Substitutions in a nanobody designed against Cas2

Target, the CRISPR-associated endoribonuclease Cas2 from Actinomycetota: MSLDDVRRYLIAYDVSDDVRRTRVAKKLESYGDRVQYSVFVVDARPAKILRLRAELTDMINQGTDSILFCDLGTLRERASRSLDVIGQGRPITGHGPAIL

Starting nanobody (VHH): QVQLVESGGGMVQPGGSLRLSCAASGFTVGTSFMSWVRRAPGKGPEWVSTIYQPLNVINYADSVKGRFTISRDNAKNTLYLQMNSLKPEDTALYYCAAIPEDEHGFHWGQGTQVTVSS

Structure prediction before any mutation:
Amino acid sequence: MSLDDVRRYLIAYDVSDDVRRTRVAKKLESYGDRVQYSVFVVDARPAKILRLRAELTDMINQGTDSILFCDLGTLRERASRSLDVIGQGRPITGHGPAIL
Amino acid sequence: QVQLVESGGGMVQPGGSLRLSCAASGFTVGTSFMSWVRRAPGKGPEWVSTIYQPLNVINYADSVKGRFTISRDNAKNTLYLQMNSLKPEDTALYYCAAIPEDEHGFHWGQGTQVTVSS
């Protein structure tokens, strides 16, 4: 019953500040599993995911940081889902050290 | 040194097709978080598609779902985007973006231009 609305998310982030990046990572570790430095898997119900989104939004600088939420669907579904991004990151410039 | 080089862009009529390539060096595509991002004239970046092979993830923006296909060739260390049924609104500079396995942020290529017009 409870597993029917648990959804899997692949969450990737680009957070430039070392302190903020560590806080984001520790928060994500409390929700799910790291699969590489800046990529996590979280299995949670919609309400818990909304809570995670709110907490991460409060932690990042929306002018420089980005977090991508890939909703992979319920644990029963085989689906590609829409991408969802919070934060704008830096503009793409084509010159010098640019990050998203 | 991480490098991403996109190619395969060009001009095409509406309804046409193009295949974009992203040759990667300095890291392994098959273990990395890989995406296509596009930037249309006068607009900010738009995520198009993501592939993350270690978890068998393939994901698309709603605007391209059913028309675009992301793939990779691990032997050539190359990411692809097959774009079918192209529309004028697909006109953009298309970038390959990656988070390598042991890196903290995205690396970007220089982009390849796709122009869809009559």

The site consists largely of target strands and an adjoining loop. Binder F33 in CDR1 and Y52, L55 and V57 in CDR2 cover a hydrophobic surface formed by target L10, A12, V35, V39, L68 and L72. The CDR3 backbone forms hydrogen bonds to target D14, Q36 and S38. Numbering runs sequentially along each chain and follows no antibody scheme.

All structures and outcomes here are a prediction model's view of the interface, not laboratory measurements. Each candidate makes one substitution in the working design, the best binder so far, which is initially the starting nanobody.

1. V57L in CDR2 is predicted to impair binding. Leucine lies against target L10 and L72 just as valine does, but the binder shifts position. The longer side chain may fit this space less comfortably.

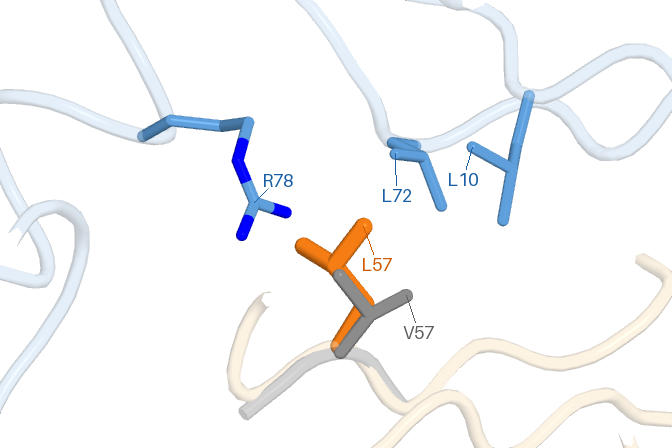
V57L beside target L10, L72 and R78, with the old binder overlaid on the new pose, the old side chain gray, the new one orange and target residues blue. Here and below, any dashes link polar atoms that lie close in one sampled model; the description keeps to bonds found in a majority of the models.

2. Y52H in CDR2 gives a poorer predicted binder. Histidine keeps the contact with target L10 and the hydrogen bond to Q36, but loses tyrosine's packing against V35 and Q36. The pose changes, and binder H104 loses its backbone hydrogen bond to target S38. The larger ring's packing appears to matter alongside its hydrogen bond.

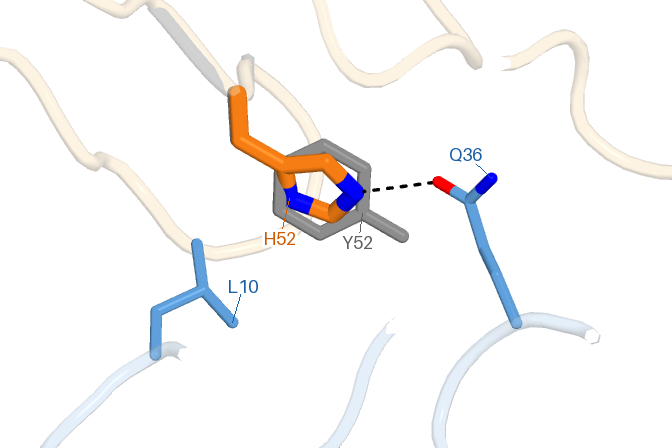
Y52H with target L10 and Q36, the old binder overlaid on the new pose.

3. With T50E in CDR2, the nanobody is expected to be a much weaker binder. Threonine only grazes target L68, and the glutamate variant cannot be placed reliably on the target. A plausible cause is the cost of burying a charge beside a hydrophobic surface.

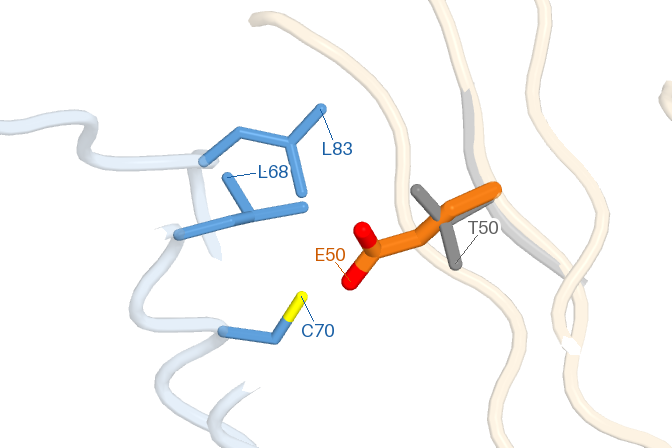
T50E overlaid on the earlier pose, near target L68, C70 and L83.

4. F106R in CDR3 is predicted to diminish binding sharply. Phenylalanine rests against target D14 and bonds to it through the backbone. Arginine might seem a natural partner for aspartate, yet no dependable binding arrangement emerges, suggesting that the ring's packing is worth more than an opposite charge.

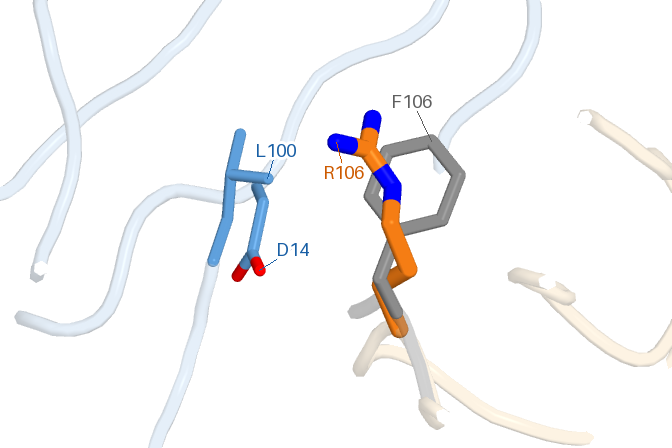
F106R overlaid on the earlier pose, near target D14 and L100.

5. The CDR3 substitution P100A yields a poorer predicted binder. Proline's backbone hydrogen bond to target Q36 gives way to a faint contact, the binder moves, and its H104 no longer bonds to target S38. Proline restricts backbone rotation and may hold the loop in shape for both bonds.

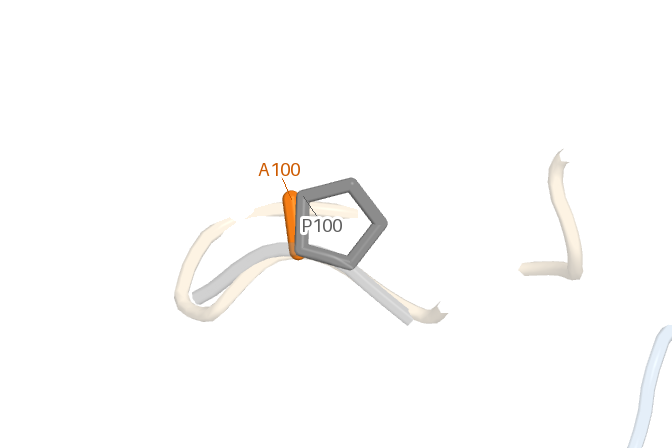
P100A, the old binder overlaid on the new pose, with no target residue near enough to draw.

6. P100L is also predicted to impair binding. The pose shifts and the same bonds to target Q36 and S38 disappear. Since a small and a large hydrophobic replacement fare alike, proline's rigidity probably matters more than its bulk.

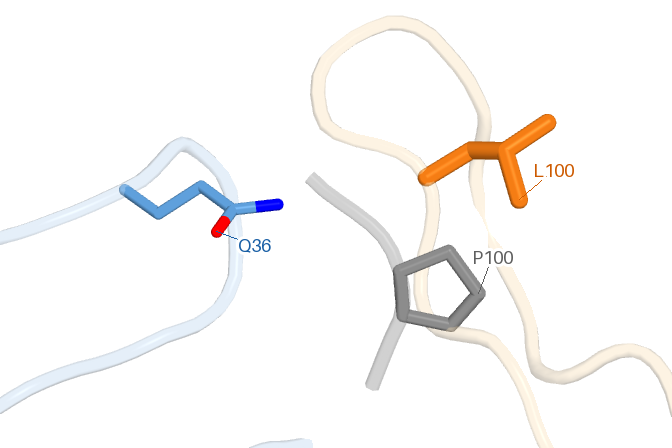
P100L beside target Q36.

7. L55I in CDR2 leaves predicted binding about the same. Leucine sits against target V35, whereas isoleucine lightly brushes L10, V35 and V41. The two isomers seem to serve this hydrophobic patch similarly, and the starting nanobody remains the working design.

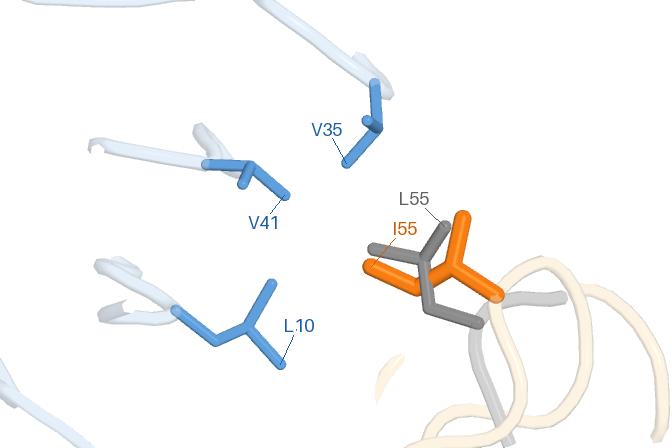
L55I among target L10, V35 and V41.

8. T50V is predicted to improve binding. Threonine's marginal contact with target L68 is replaced by packing against C70, while the binder shifts and its V57 leaves target L10. Valine has a methyl where threonine has a hydroxyl, so this result and T50E together suggest a preference for a nonpolar side chain. T50V joins the working design.

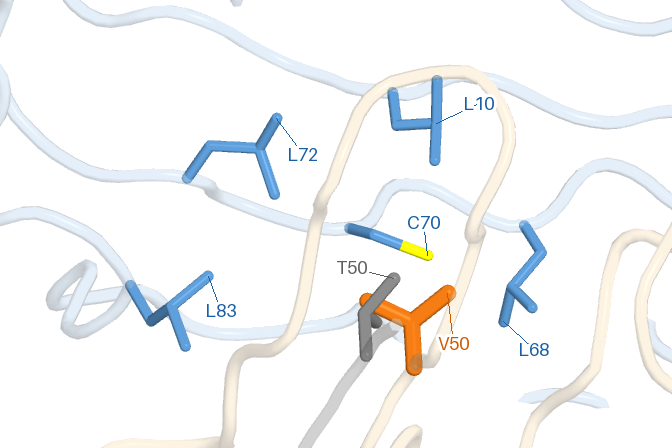
T50V among target L10, L68, C70, L72 and L83.

9. Predicted binding is essentially unchanged by D102L in CDR3. Aspartate and leucine both only skim target Y37, so exchanging the charge for a hydrophobic group adds no real packing. The working design keeps D102.

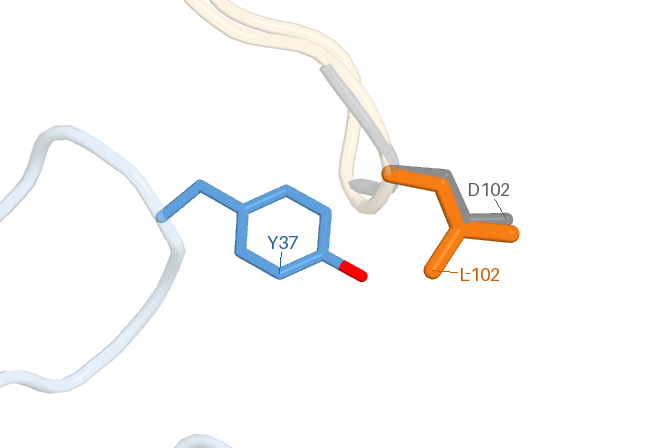
D102L beside target Y37, the old binder overlaid on the new pose.

10. The Y52V candidate is expected to be a far weaker binder. Valine scarcely reaches target L10 and loses both the packing and the hydrogen bond with Q36. In the altered pose, binder F33 gains a backbone bond to target Q36 and binder V57 regains target L10, but binder H104 loses its bond to target S38. The gains apparently cannot make up for the losses.

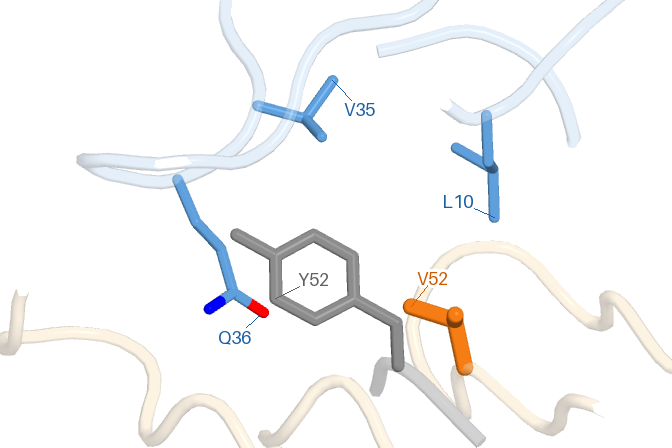
Y52V with target L10, V35 and Q36.

11. D102I is predicted to diminish binding. Contact with target Y37 stays marginal, but the pose moves and the bond from binder H104 to target S38 is lost. Because leucine is tolerated here, removing the charge is an unlikely cause. Isoleucine branches next to the backbone and may distort the loop.

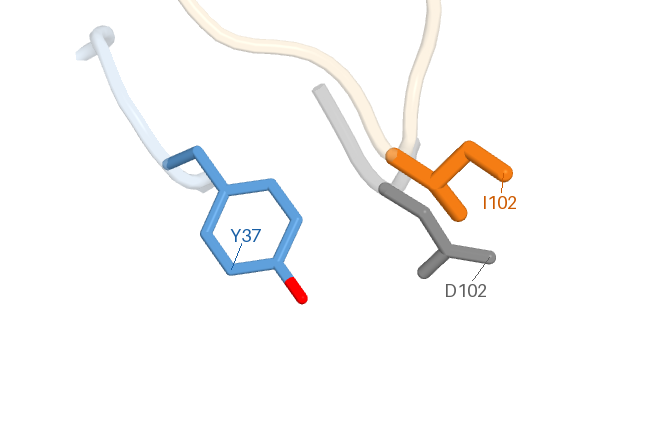
D102I beside target Y37.

12. Y52A makes a poorer predicted binder. Alanine gives up tyrosine's interactions with target Q36 and hardly meets L10, while a shift brings binder L55 against target V41. Loss of the ring is again the likely cause. The penalty is smaller than with valine, perhaps because the CDR3 bond to target S38 survives.

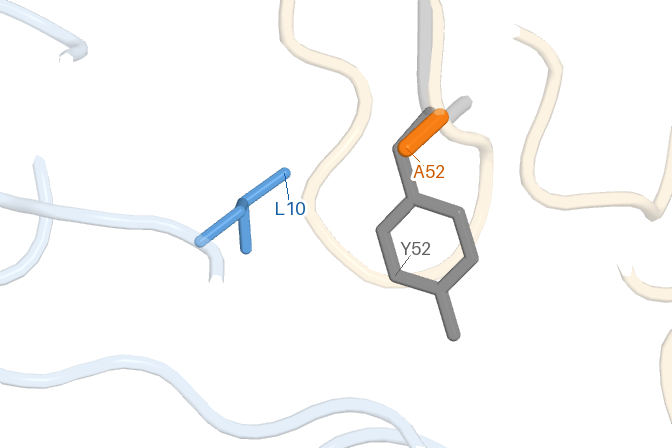
Y52A near target L10, the old binder overlaid on the new pose.

13. H104P in CDR3 is predicted to impair binding. The backbone hydrogen bond to target S38 persists, but the pose changes and histidine's packing against target Y37 is gone. The side chain therefore seems to contribute in its own right.

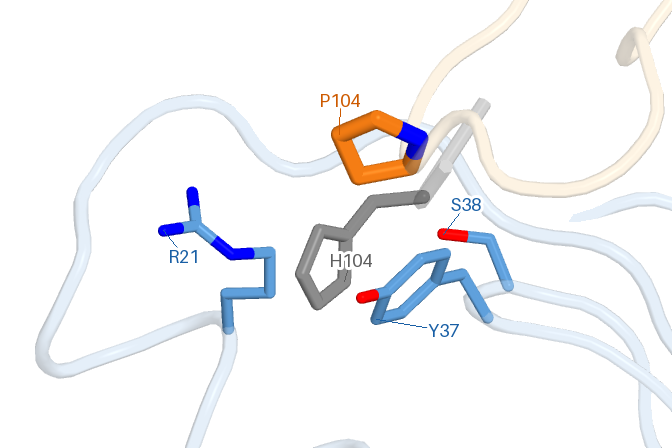
H104P with target R21, Y37 and S38.

14. T31S in CDR1 makes little difference to predicted binding. Although the pose shifts, neither residue contacts the target consistently, which may explain why threonine's methyl group is dispensable. The working design retains T31.

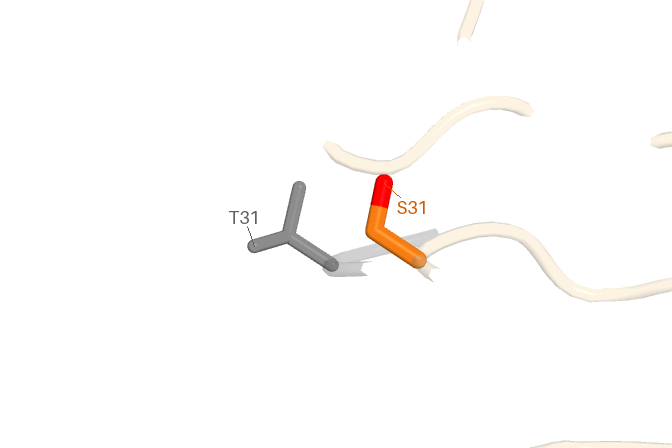
T31S, with no target residue near enough to draw.

15. With I99K in CDR3, the candidate is expected to be a weaker binder. Lysine bonds to the backbone of target Y13 and lies against S38 and V39, replacing isoleucine's backbone bond to Q36. As the binder moves, its H104 gains target R21, but its F33 loses target V39 and its framework W47 loses target L68. The new contacts appear to cost more valuable ones.

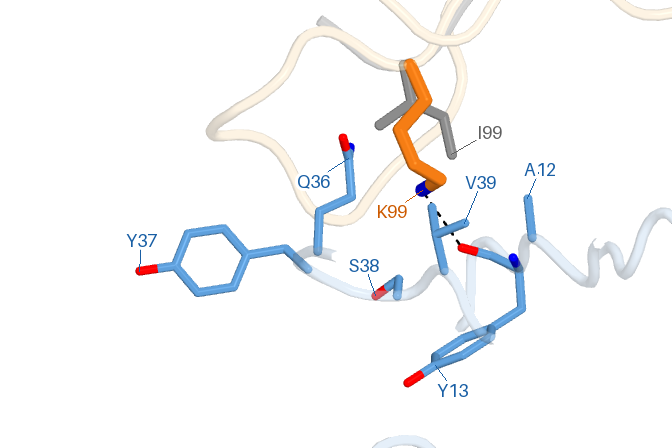
I99K among target A12, Y13 and Q36 through V39, the old binder overlaid on the new pose.

16. I58M in CDR2 is predicted to boost binding. Neither isoleucine nor the more flexible methionine keeps a stable contact with the target, so the contacts do not explain the gain. The working design now carries I58M along with T50V.

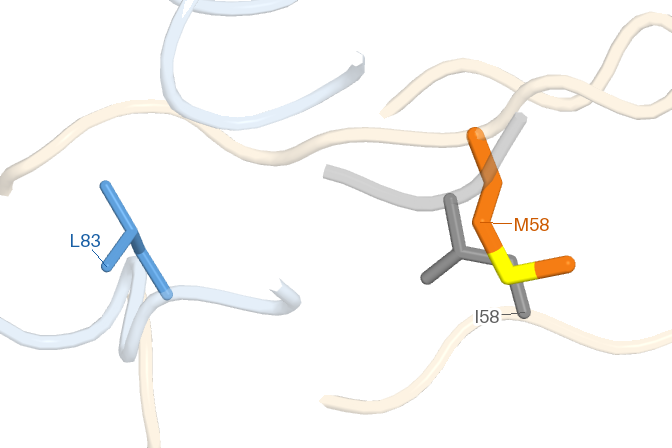
I58M near target L83.

17. H104T produces a poorer predicted binder. Threonine preserves both the packing against target Y37 and the backbone bond to S38, though in a shifted pose. These contacts leave the decline unexplained, but a flat imidazole may suit the tyrosine ring better than a small branched group.

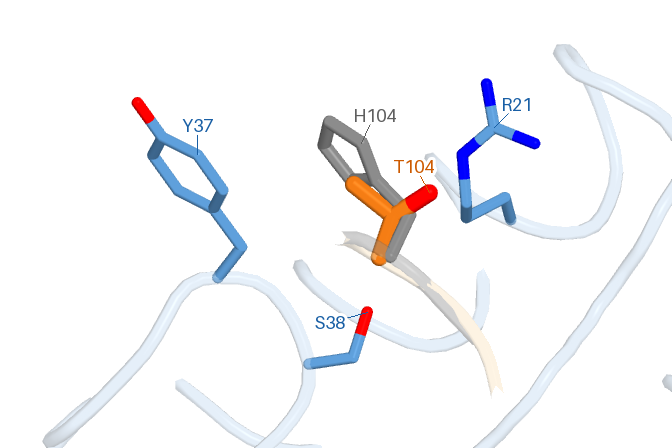
H104T with target R21, Y37 and S38.

18. L55R is predicted to diminish binding. Arginine still lies against target V35, and binder Y52 gains a hydrogen bond to that residue's backbone. Given that isoleucine is tolerated, the likely difficulty is placing a long, charged side chain on a hydrophobic patch.

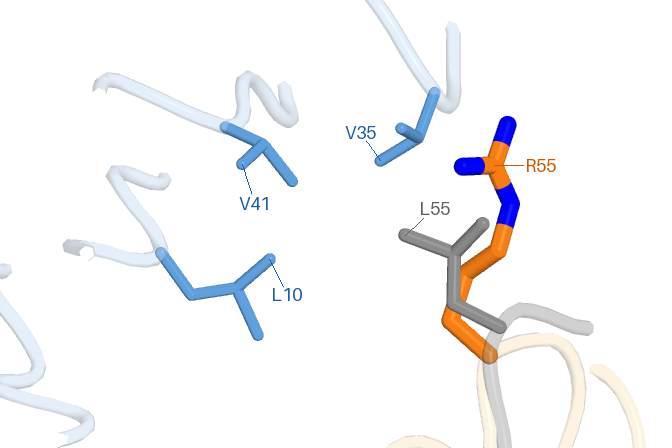
L55R among target L10, V35 and V41.

19. F33W in CDR1 gives a much poorer predicted binder. Tryptophan contacts target L10, A12, V39, L68 and C70, as phenylalanine does, and adds a backbone bond to Q36. The pose shifts, bringing binder V57 onto target L10 and binder H104 onto target R21, while binder W47, N59 and F106 lose their packing against target C70, L72 and A12, respectively. The larger ring probably pushes the surrounding interface out of register.

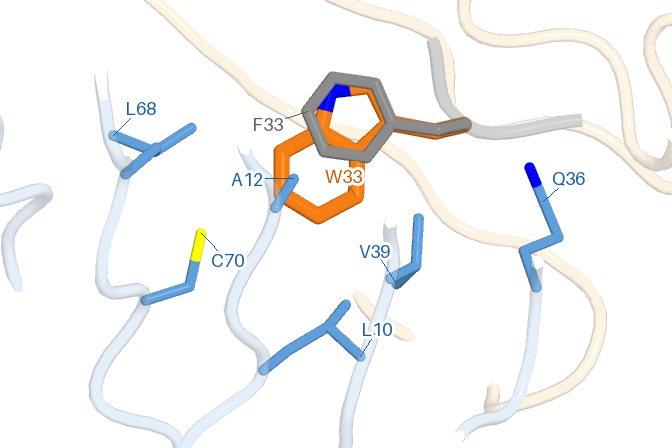
F33W among target L10, A12, Q36, V39, L68 and C70, the old binder overlaid on the new pose.

The best design overall carries T50V and I58M: QVQLVESGGGMVQPGGSLRLSCAASGFTVGTSFMSWVRRAPGKGPEWVSVIYQPLNVMNYADSVKGRFTISRDNAKNTLYLQMNSLKPEDTALYYCAAIPEDEHGFHWGQGTQVTVSS

It is expected to be a far stronger binder than the starting nanobody, and its interface is modelled with confidence. The framework also takes part: binder V37 and P45 meet target I99, and binder W47 rests against target L68, C70, D71 and A98.

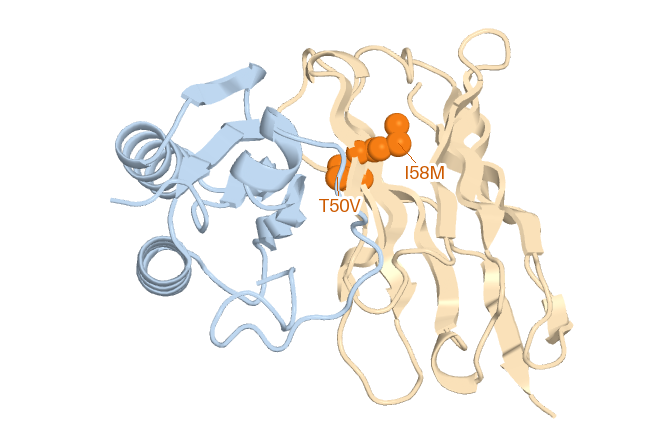
The final complex, with the target pale blue, the binder pale orange and the T50V and I58M side chains as orange spheres.

Against this target, the predictions favor closely fitted nonpolar side chains over the strands: phenylalanine at binder position 33, valine at 50 and 57, and leucine or isoleucine at 55. They favor tyrosine at 52, which combines packing with a hydrogen bond to target Q36, and methionine at 58 for reasons the contacts do not reveal. In CDR3 they favor keeping binder I99, P100, H104 and F106, whose backbones bond to target Q36, S38 and D14. They disfavor the charges tried at binder positions 50, 55, 99 and 106, extra bulk at 33 or 57, smaller residues at 52 or 104, and isoleucine at 102. Added contacts bring no predicted benefit in several candidates, so each is best weighed against the packing and backbone bonds it may displace.